Student: The target is an anti-sigma factor from Actinomycetes.

Target sequence: MTEHSPAPADIQVVRIDELPTFEVTPGITGRLLPATDLIRAWAYDFAPGTRWPTTDHHVLEERYYVASGEIDDNGTTYPAGTYVVFSPGTSHRPGSTAGGRMIGLSDARDPGEPVTG

Starting minibinder: MLERLIERILRALEEEMREIRRRLSPDEFFAELSKRILAYLERNGIYLSPSQLAFVIAQLAEYFERERRR

Predicted structure:
């Protein structure tokens, strides 16, 4: 019998505000959400006046929910409560003028290509 | 493709992270690891999407957690 089996609990519950953080760039804070073999997940807090450093090009589906404040993306401001679906082949470079939190989900099979510059 | 990047970052950081891990709480270790991952990416001109960055950090954090248990 395996005593130490940290993956996959049948139900995983976290309080996002209690998760450890990392600083993407000044003003953008990331947190890792529980992921599975099917879904990657994350949370990002954007301080006012911040934007992701580069454009994201979606190979597979991505979604996000605006949990607080607002997210500025693709020329539109999405207030809290907005749920967005990005089909494969779409792109964006999210940010926030007023500050906001995005909760993101993406297909775990996305191969991803880092951008070098 | 991210797997190759993860391997490169691991090779660059592994020795130093092993040296400092006994001095840090789990939360302090995660903060230092993530800071060094991001510094590596910046130093090498590598730019990741929100999903890619979360994945890279998660994979490297999991690696060191498994190694600590050995």
């Amino acid at each position: 019998m395996t005593e130490h089996s940290p993956a996959p609990a049948d139900i995983q519950v976290v309080r996002i505000d209690e998760l450890p953080t990392f600083e993407v760039t000044p003003g953008i804070t990331g947190r890792l959400l529980p992921a599975t073999d099917l879904i990657r997940a994350w949370a990002y807090d954007f301080a006012p006046g911040t934007r992701w450093p580069t454009t994201d090009h979606h190979v597979l589906e991505e979604r996000y929910y605006v949990a607080s404040g607002e997210i500025d993306d693709n020329g539109t401001t999405y207030p809290a409560g907005t749920y967005v679906v990005f089909s494969p082949g779409t792109s964006h470079r999210p940010g926030s003028t007023a500050g906001g939190r995005m909760i993101g989900l993406s297909d775990a099979r996305d191969p991803g290509e880092p951008v070098t510059g | 493709m991210l797997e190759r990047l993860i391997e490169r970052i691991l090779r660059a950081l592994e020795e130093e992270m092993r040296e400092i891990r006994r001095r840090l709480s789990p939360d302090e270790f995660f903060a230092e690891l993530s800071k060094r991952i991001l510094a590596y990416l910046e130093r090498n001109g590598i730019y990741l999407s929100p999903s890619q960055l979360a994945f890279v950090i998660a994979q490297l954090a999991e690696y060191f957690e498994r190694e600590r248990r050995r």

Tutor: Structures and outcomes here are computed rather than measured, with each change in binding reflecting how a structure prediction model scores that variant's interface.

Student: What do Ser34→His, Ser51→Trp and Ile57→Tyr do to the binder?

Tutor: Predicted binding is far weaker. Originally, binder Ser34 and Ile57 rest against target Phe22, while binder Ser51 touches target Trp42 and hydrogen-bonds to Ser106. All three replacements are bulkier and may crowd the interface, but the variant has no reliable placement to inspect.

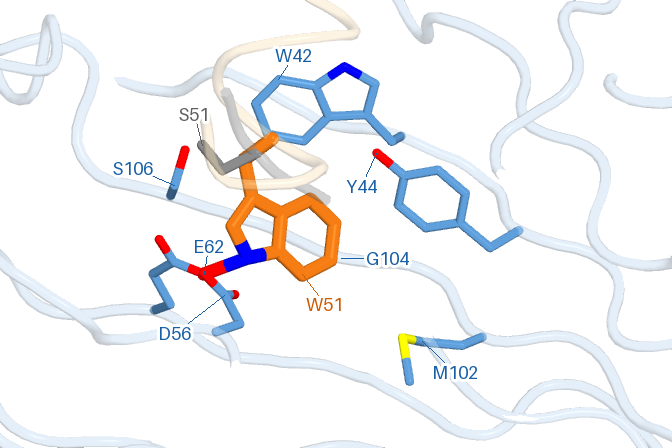
Ser51→Trp is shown with the old side chain gray, the new one orange, and target residues including Trp42 and Ser106 blue. Dashes in these pictures mark polar contacts in a single prediction; the text goes by what most predictions agree on, which may be fewer bonds.

Student: Back on the starting design, what about Leu2→Gly, Phe30→Val and Leu53→Arg?

Tutor: They are predicted to destabilize the complex greatly. Binder Phe30 ordinarily covers target Pro20, Phe22 and Leu32, and binder Leu53 nestles among target Phe22, Val24 and Trp52. The new arrangement is uncertain, but shrinking one hydrophobic side chain and charging another plausibly spoils that packing.

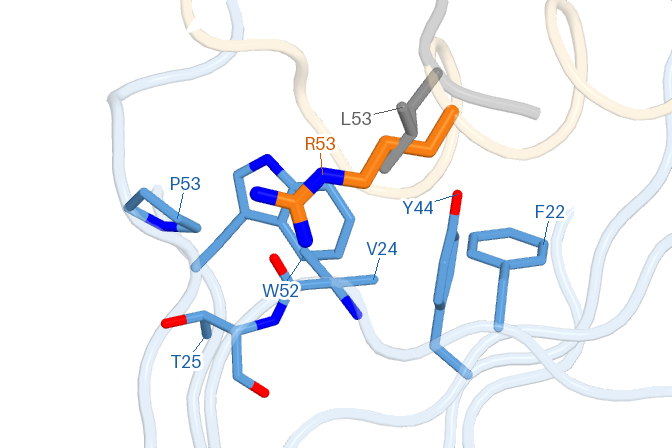
Leu53→Arg is overlaid on the earlier pose beside target Phe22, Val24 and Trp52.

Student: And Leu38→Met, Ala58→Tyr and Arg69→Glu?

Tutor: This design is inferior to the start by the score. Methionine keeps leucine's contact with target Val24, tyrosine retains target Leu32 and adds Ala35, and binder position 69 has no lasting partner either way. These contacts don't explain the decline.

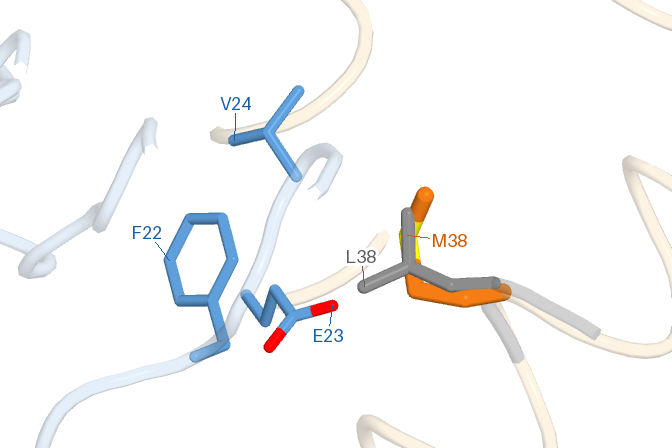
Leu38→Met appears with target Phe22, Glu23 and Val24.

Student: How do Gly45→Gln, Ser49→Met and Ala54→Ile fare?

Tutor: The predicted effect is strongly negative. In the starting binder's loop, Gly45 makes a backbone hydrogen bond with target Gly117 and Ser49 meets target Asp56. On the third helix, Ala54 lies against target Trp42. Larger residues may not fit these spots, though the new contacts cannot be assigned.

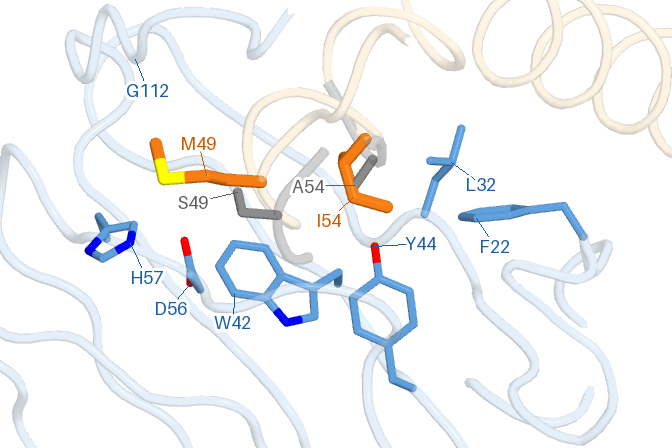
Ala54→Ile and Ser49→Met are drawn with target Trp42, Tyr44 and Asp56.

Student: What happens with Tyr47→His, Pro50→Phe and Ser51→Met?

Tutor: They are predicted to diminish binding sharply. Binder Pro50 begins the third helix, tucked among target Trp42, Tyr44, Trp52 and Asp56. Its compact ring probably suits that aromatic pocket better than phenylalanine does, but no dependable pose emerges, and the other substitutions may contribute.

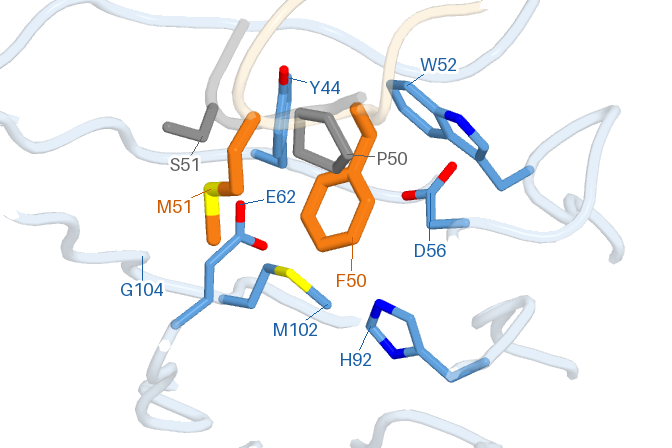
Pro50→Phe and Ser51→Met appear with target Tyr44, Trp52 and Asp56.

Student: What about Glu42→Arg, Ser49→Gly and Phe55→His?

Tutor: Predicted binding is stronger, and this becomes the running best. Where binder Phe55 simply leans on target Arg40, histidine also hydrogen-bonds to it, plausibly a better match for that polar group. Binder Gly49 only grazes target Trp52 and Asp56 but may let the loop turn more easily, while binder position 42 still has no steady partner. The gain comes despite binder Gln52 losing its hydrogen bond to target Glu113, and no single substitution can take the credit.

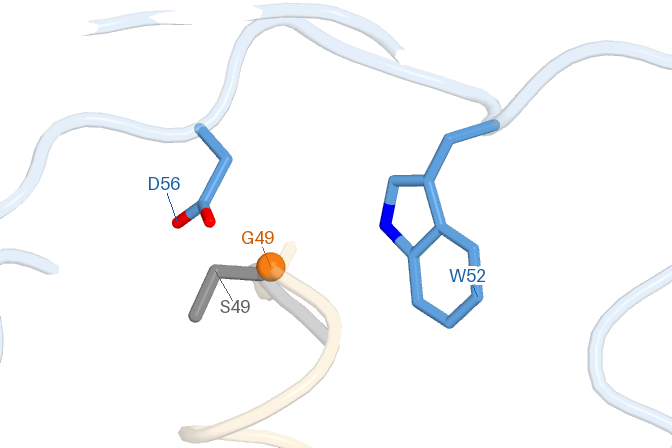
Ser49→Gly is shown beside target Trp52 and Asp56.

Student: With those carried forward, what do Tyr47→Phe, Gly49→Met and His55→Trp do?

Tutor: The result is far inferior by the score. Methionine reaches target Asp56, His57 and His58, and tryptophan spreads over target Arg40, Asp110 and Pro111. However, hydrogen bonds to target Arg40, Ser106 and Val115 disappear, and binder Pro50 leaves target Trp42. The added bulk seems to unseat the helix.

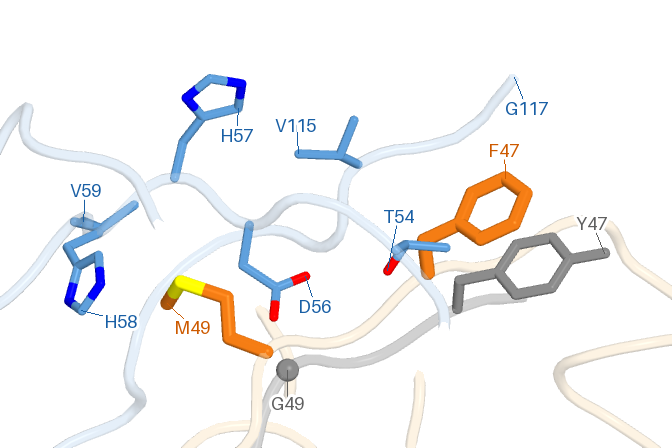
Tyr47→Phe and Gly49→Met appear with target Thr54, Asp56, His57 and Val115.

Student: And Ser51→Gln, Ala54→Glu and His55→Glu?

Tutor: These are predicted to destabilize the complex severely. Glutamate might seem a natural partner for target Arg40, but replacing binder Ala54 also puts a charge where a methyl group meets target Trp42. Burying it could be costly, though there is no trustworthy pose to confirm that.

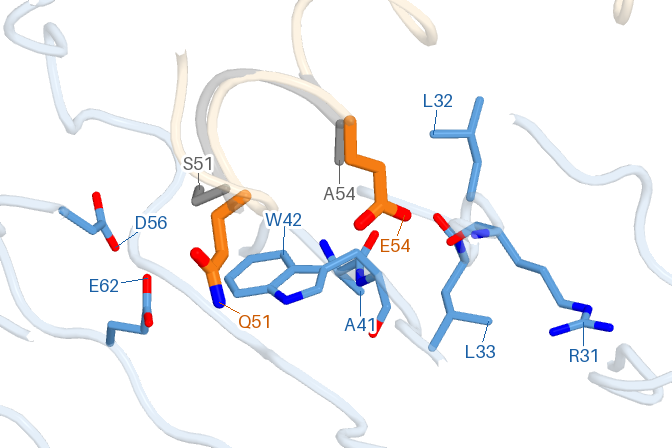
Ser51→Gln and Ala54→Glu are superimposed on the earlier pose near target Leu32, Trp42 and Glu62.

Student: How about Met1→Gly, Ile20→Ala and Tyr47→Pro?

Tutor: Predicted binding is essentially unchanged, so the running best stays. Proline still touches target Thr54 but, lacking an amide hydrogen, gives up tyrosine's backbone bond to target Val115, along with the packing there. Glycine loosens the contact with target Pro111, and binder position 20 has no stable contact. The tyrosine ring looks dispensable.

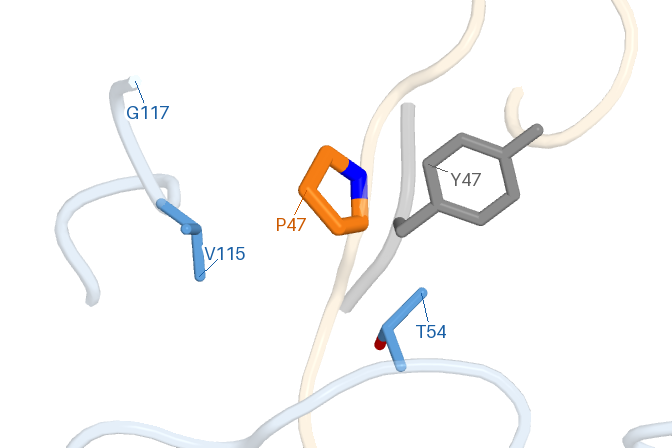
Tyr47→Pro is drawn with target Thr54, Val115 and Gly117.

Student: What comes of Leu5→Phe, Tyr47→Gly and Ala58→Arg?

Tutor: They are predicted to boost binding, and all three join the running best. Binder Ala58 touches only target Leu32, whereas arginine lies along Leu32 and Ala35 and hydrogen-bonds to the target backbone at Leu33 and Ala41. Its long stem and polar tip seem suited to a hydrophobic patch edged with carbonyls. Binder Phe5 gains contact with target Pro114, and binder Gly47 keeps the backbone bond to target Val115 without a side chain. Any of these could contribute.

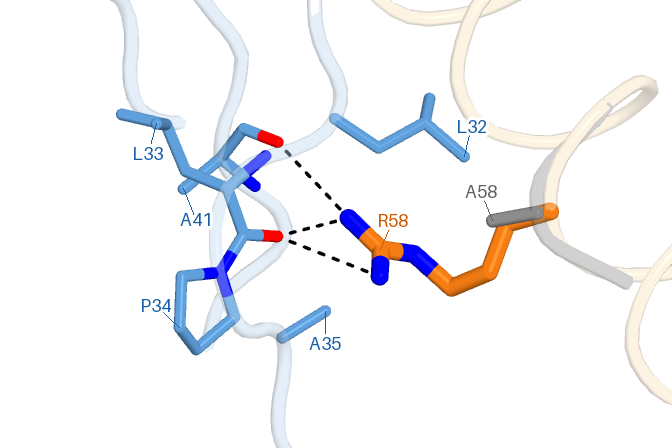
Ala58→Arg appears with target Leu32, Leu33, Ala35 and Ala41.

Student: From there, what do Met1→Gly, Phe5→Leu and Ala31→Asp change?

Tutor: The predicted effect is neutral, and they are not kept. Leucine only skims target Pro114, binder position 1 remains marginal, and position 31 engages nothing consistently. Since phenylalanine can be reverted here without evident cost, the previous gain may owe more to binder Arg58 or Gly47.

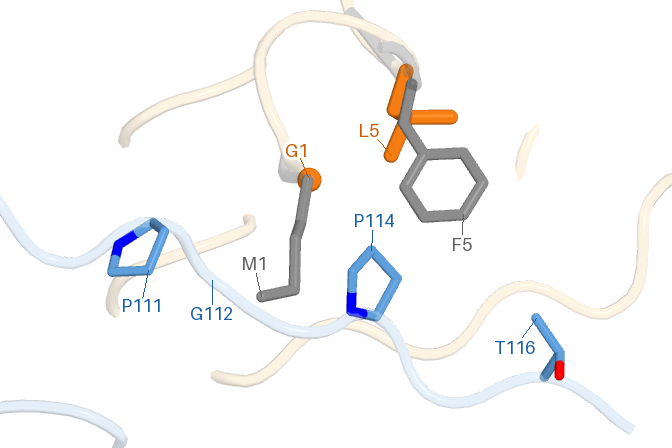
Met1→Gly and Phe5→Leu are shown near target Pro111, Gly112 and Pro114.

Student: And Phe5→Asn, Phe30→Tyr and Leu38→His?

Tutor: Much weaker binding is predicted. Tyrosine keeps target Pro20 but loses Phe22 and Leu32, perhaps because its hydroxyl fits poorly on that nonpolar surface. Asparagine lets go of target Pro114, and the binder loop loses its bond to target Val115. Histidine's new hydrogen bond to the backbone of target Val24 apparently cannot compensate.

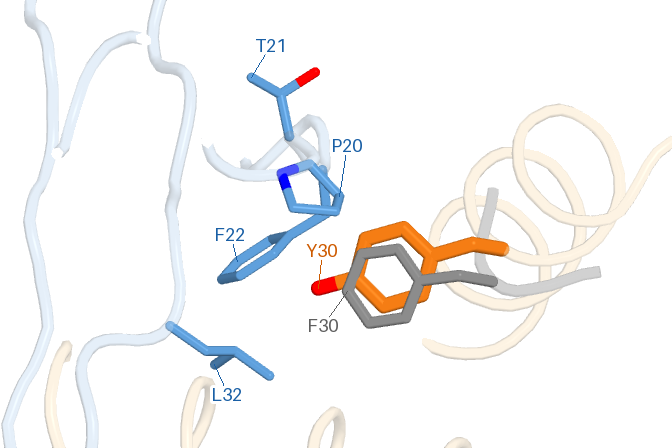
Phe30→Tyr is drawn with target Pro20, Phe22 and Leu32.

Student: What about Met1→Ser, Leu38→Ile and Gln52→Asp?

Tutor: By the score, this is about level with the running best, which stays. Aspartate adds a hydrogen bond to the backbone of target Glu113 but approaches the like charge of target Asp110, so those effects may cancel. Isoleucine touches target Val24 more lightly than leucine, and serine gives up only faint contacts.

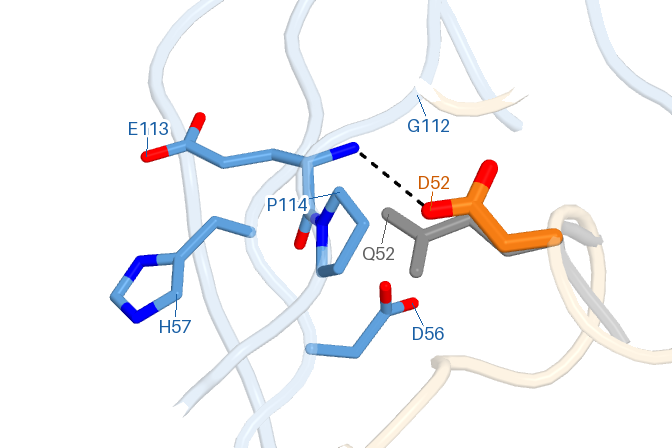
Gln52→Asp appears beside target Gly112, Glu113 and Pro114.

Student: How do Leu38→Arg, Gln52→Phe and Ile57→Ala turn out?

Tutor: They are predicted to diminish binding greatly. The original side chains contact target Val24, Gly112 and Phe22, respectively. Adding charge beside the valine and stripping hydrophobic cover from the target phenylalanine could both hurt, but the binder's placement is too uncertain to tell.

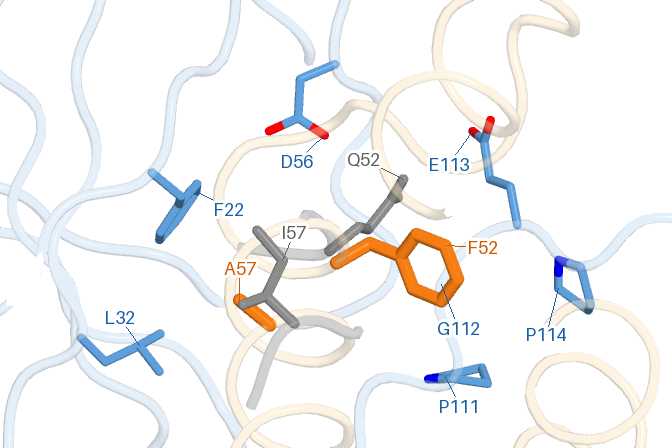
Gln52→Phe and Ile57→Ala are shown with target Phe22, Leu32 and Gly112.

Student: Suppose Leu38→Arg comes with Ala54→Met and Arg58→Glu?

Tutor: The predicted effect is large and negative. Binder Arg38 forms a salt bridge with target Glu23, and methionine extends beyond target Trp42 to neighbors including Phe22 and Tyr44. Yet glutamate cannot donate arginine's hydrogen bonds to the target backbone and keeps only target Leu32. That loss, or crowding by methionine, may outweigh the new contacts.

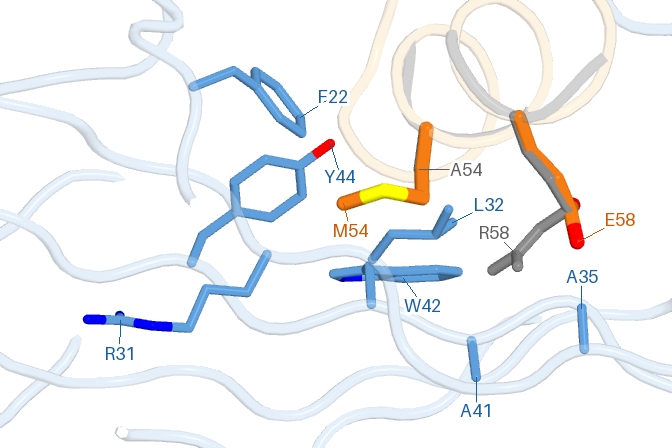
Ala54→Met and Arg58→Glu appear with target Phe22, Leu32, Ala41 and Trp42.

Student: And Asp27→Ala, Gly49→Asn and Ser51→Tyr?

Tutor: This design is predicted to be a far weaker binder. Binder Asp27 and Gly49 make only glancing contacts, whereas Ser51 fits against target Trp42 and bonds to Ser106. Tyrosine may be too large there, or asparagine may constrain the loop, but no convincing pose settles the question.

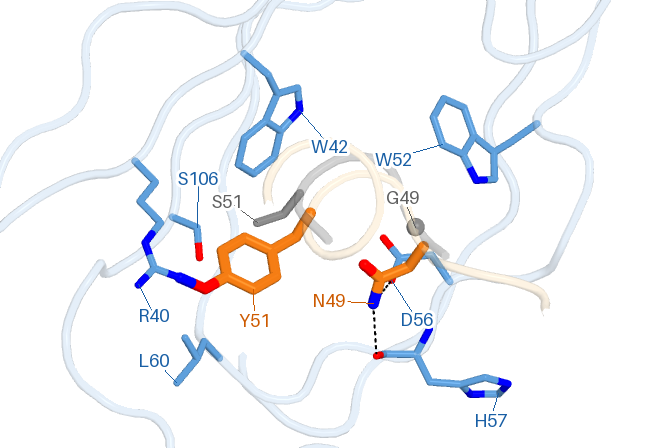
Ser51→Tyr and Gly49→Asn are drawn with target Trp42, Asp56 and Ser106.

Student: What do Ile46→Val, Ser51→Gln and Arg58→Leu do?

Tutor: They are predicted to destabilize the complex. Glutamine keeps serine's hydrogen bond to target Ser106 and adds one to Arg40, so a longer polar residue can fit. Valine, like isoleucine, just brushes the target's tail. Leucine retains target Leu32 but loses arginine's backbone bonds, which seems the likelier cost.

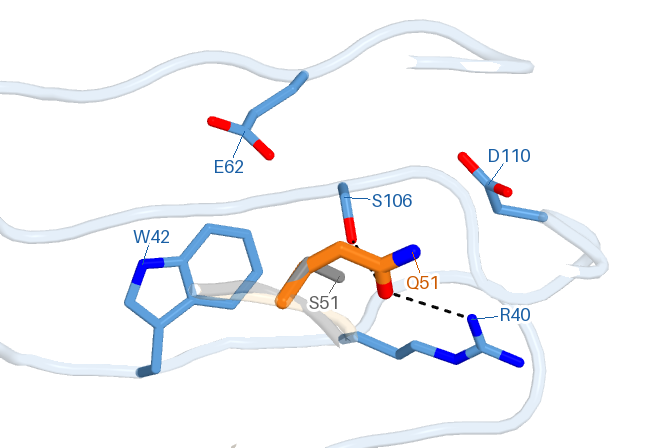
Ser51→Gln is shown with target Arg40, Trp42, Ser106 and Asp110.

Student: How about Leu48→Val, Leu53→Val and Arg58→Gly?

Tutor: That design is inferior by the score. Binder Val48 adds a backbone hydrogen bond to target Thr54, but binder Val53 no longer reaches target Val24, and glycine forfeits nearly all of arginine's contacts. The loop's bond to target Val115 also goes. Shorter side chains probably leave this surface poorly covered.

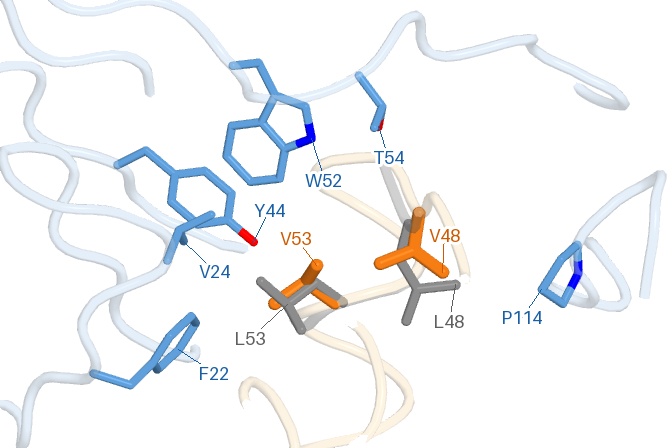
Leu53→Val and Leu48→Val appear with target Phe22, Val24, Trp52 and Thr54.

Student: Which design is best overall?

Tutor: It is the one carrying Leu5→Phe, Glu42→Arg, Tyr47→Gly, Ser49→Gly, Phe55→His and Ala58→Arg. Its interface is confidently modelled, and its predicted binding is far stronger than the starting design's.

Final sequence: MLERFIERILRALEEEMREIRRRLSPDEFFAELSKRILAYLRRNGIGLGPSQLAHVIRQLAEYFERERRR

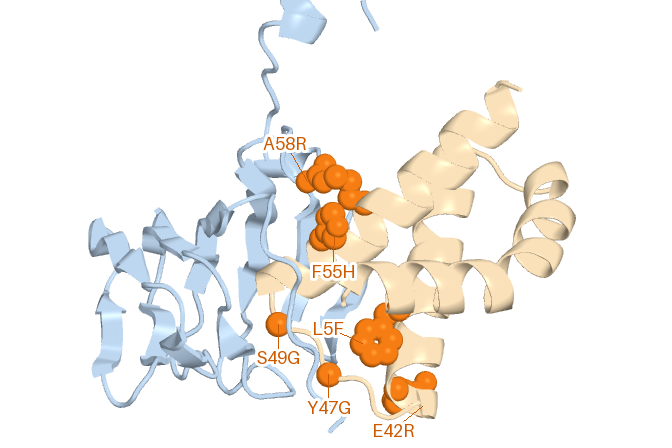
The final complex shows the target in pale blue and the binder in pale orange, with side chains that differ from the start as orange spheres.

Student: So what does this target want from a binder?

Tutor: Because substitutions come in groups, individual preferences are inferences. The predictions favor compact binder residues, Pro50, Ser51 and Ala54, against the aromatic surface around target Trp42, with glycine at binder position 49 just before them. They favor hydrophobic side chains at binder positions 30, 38, 53 and 57, covering target Phe22, Val24 and Leu32. Alongside these, they favor binder His55 hydrogen-bonding to target Arg40, and binder Arg58 reaching the target backbone at Leu33 and Ala41.

Binder positions 1 and 47 look more tolerant. The predictions argue against bulky residues at binder positions 49 to 51 and 54, charged or polar groups in the hydrophobic patch, and giving up Arg58, even when the same design gains contacts elsewhere.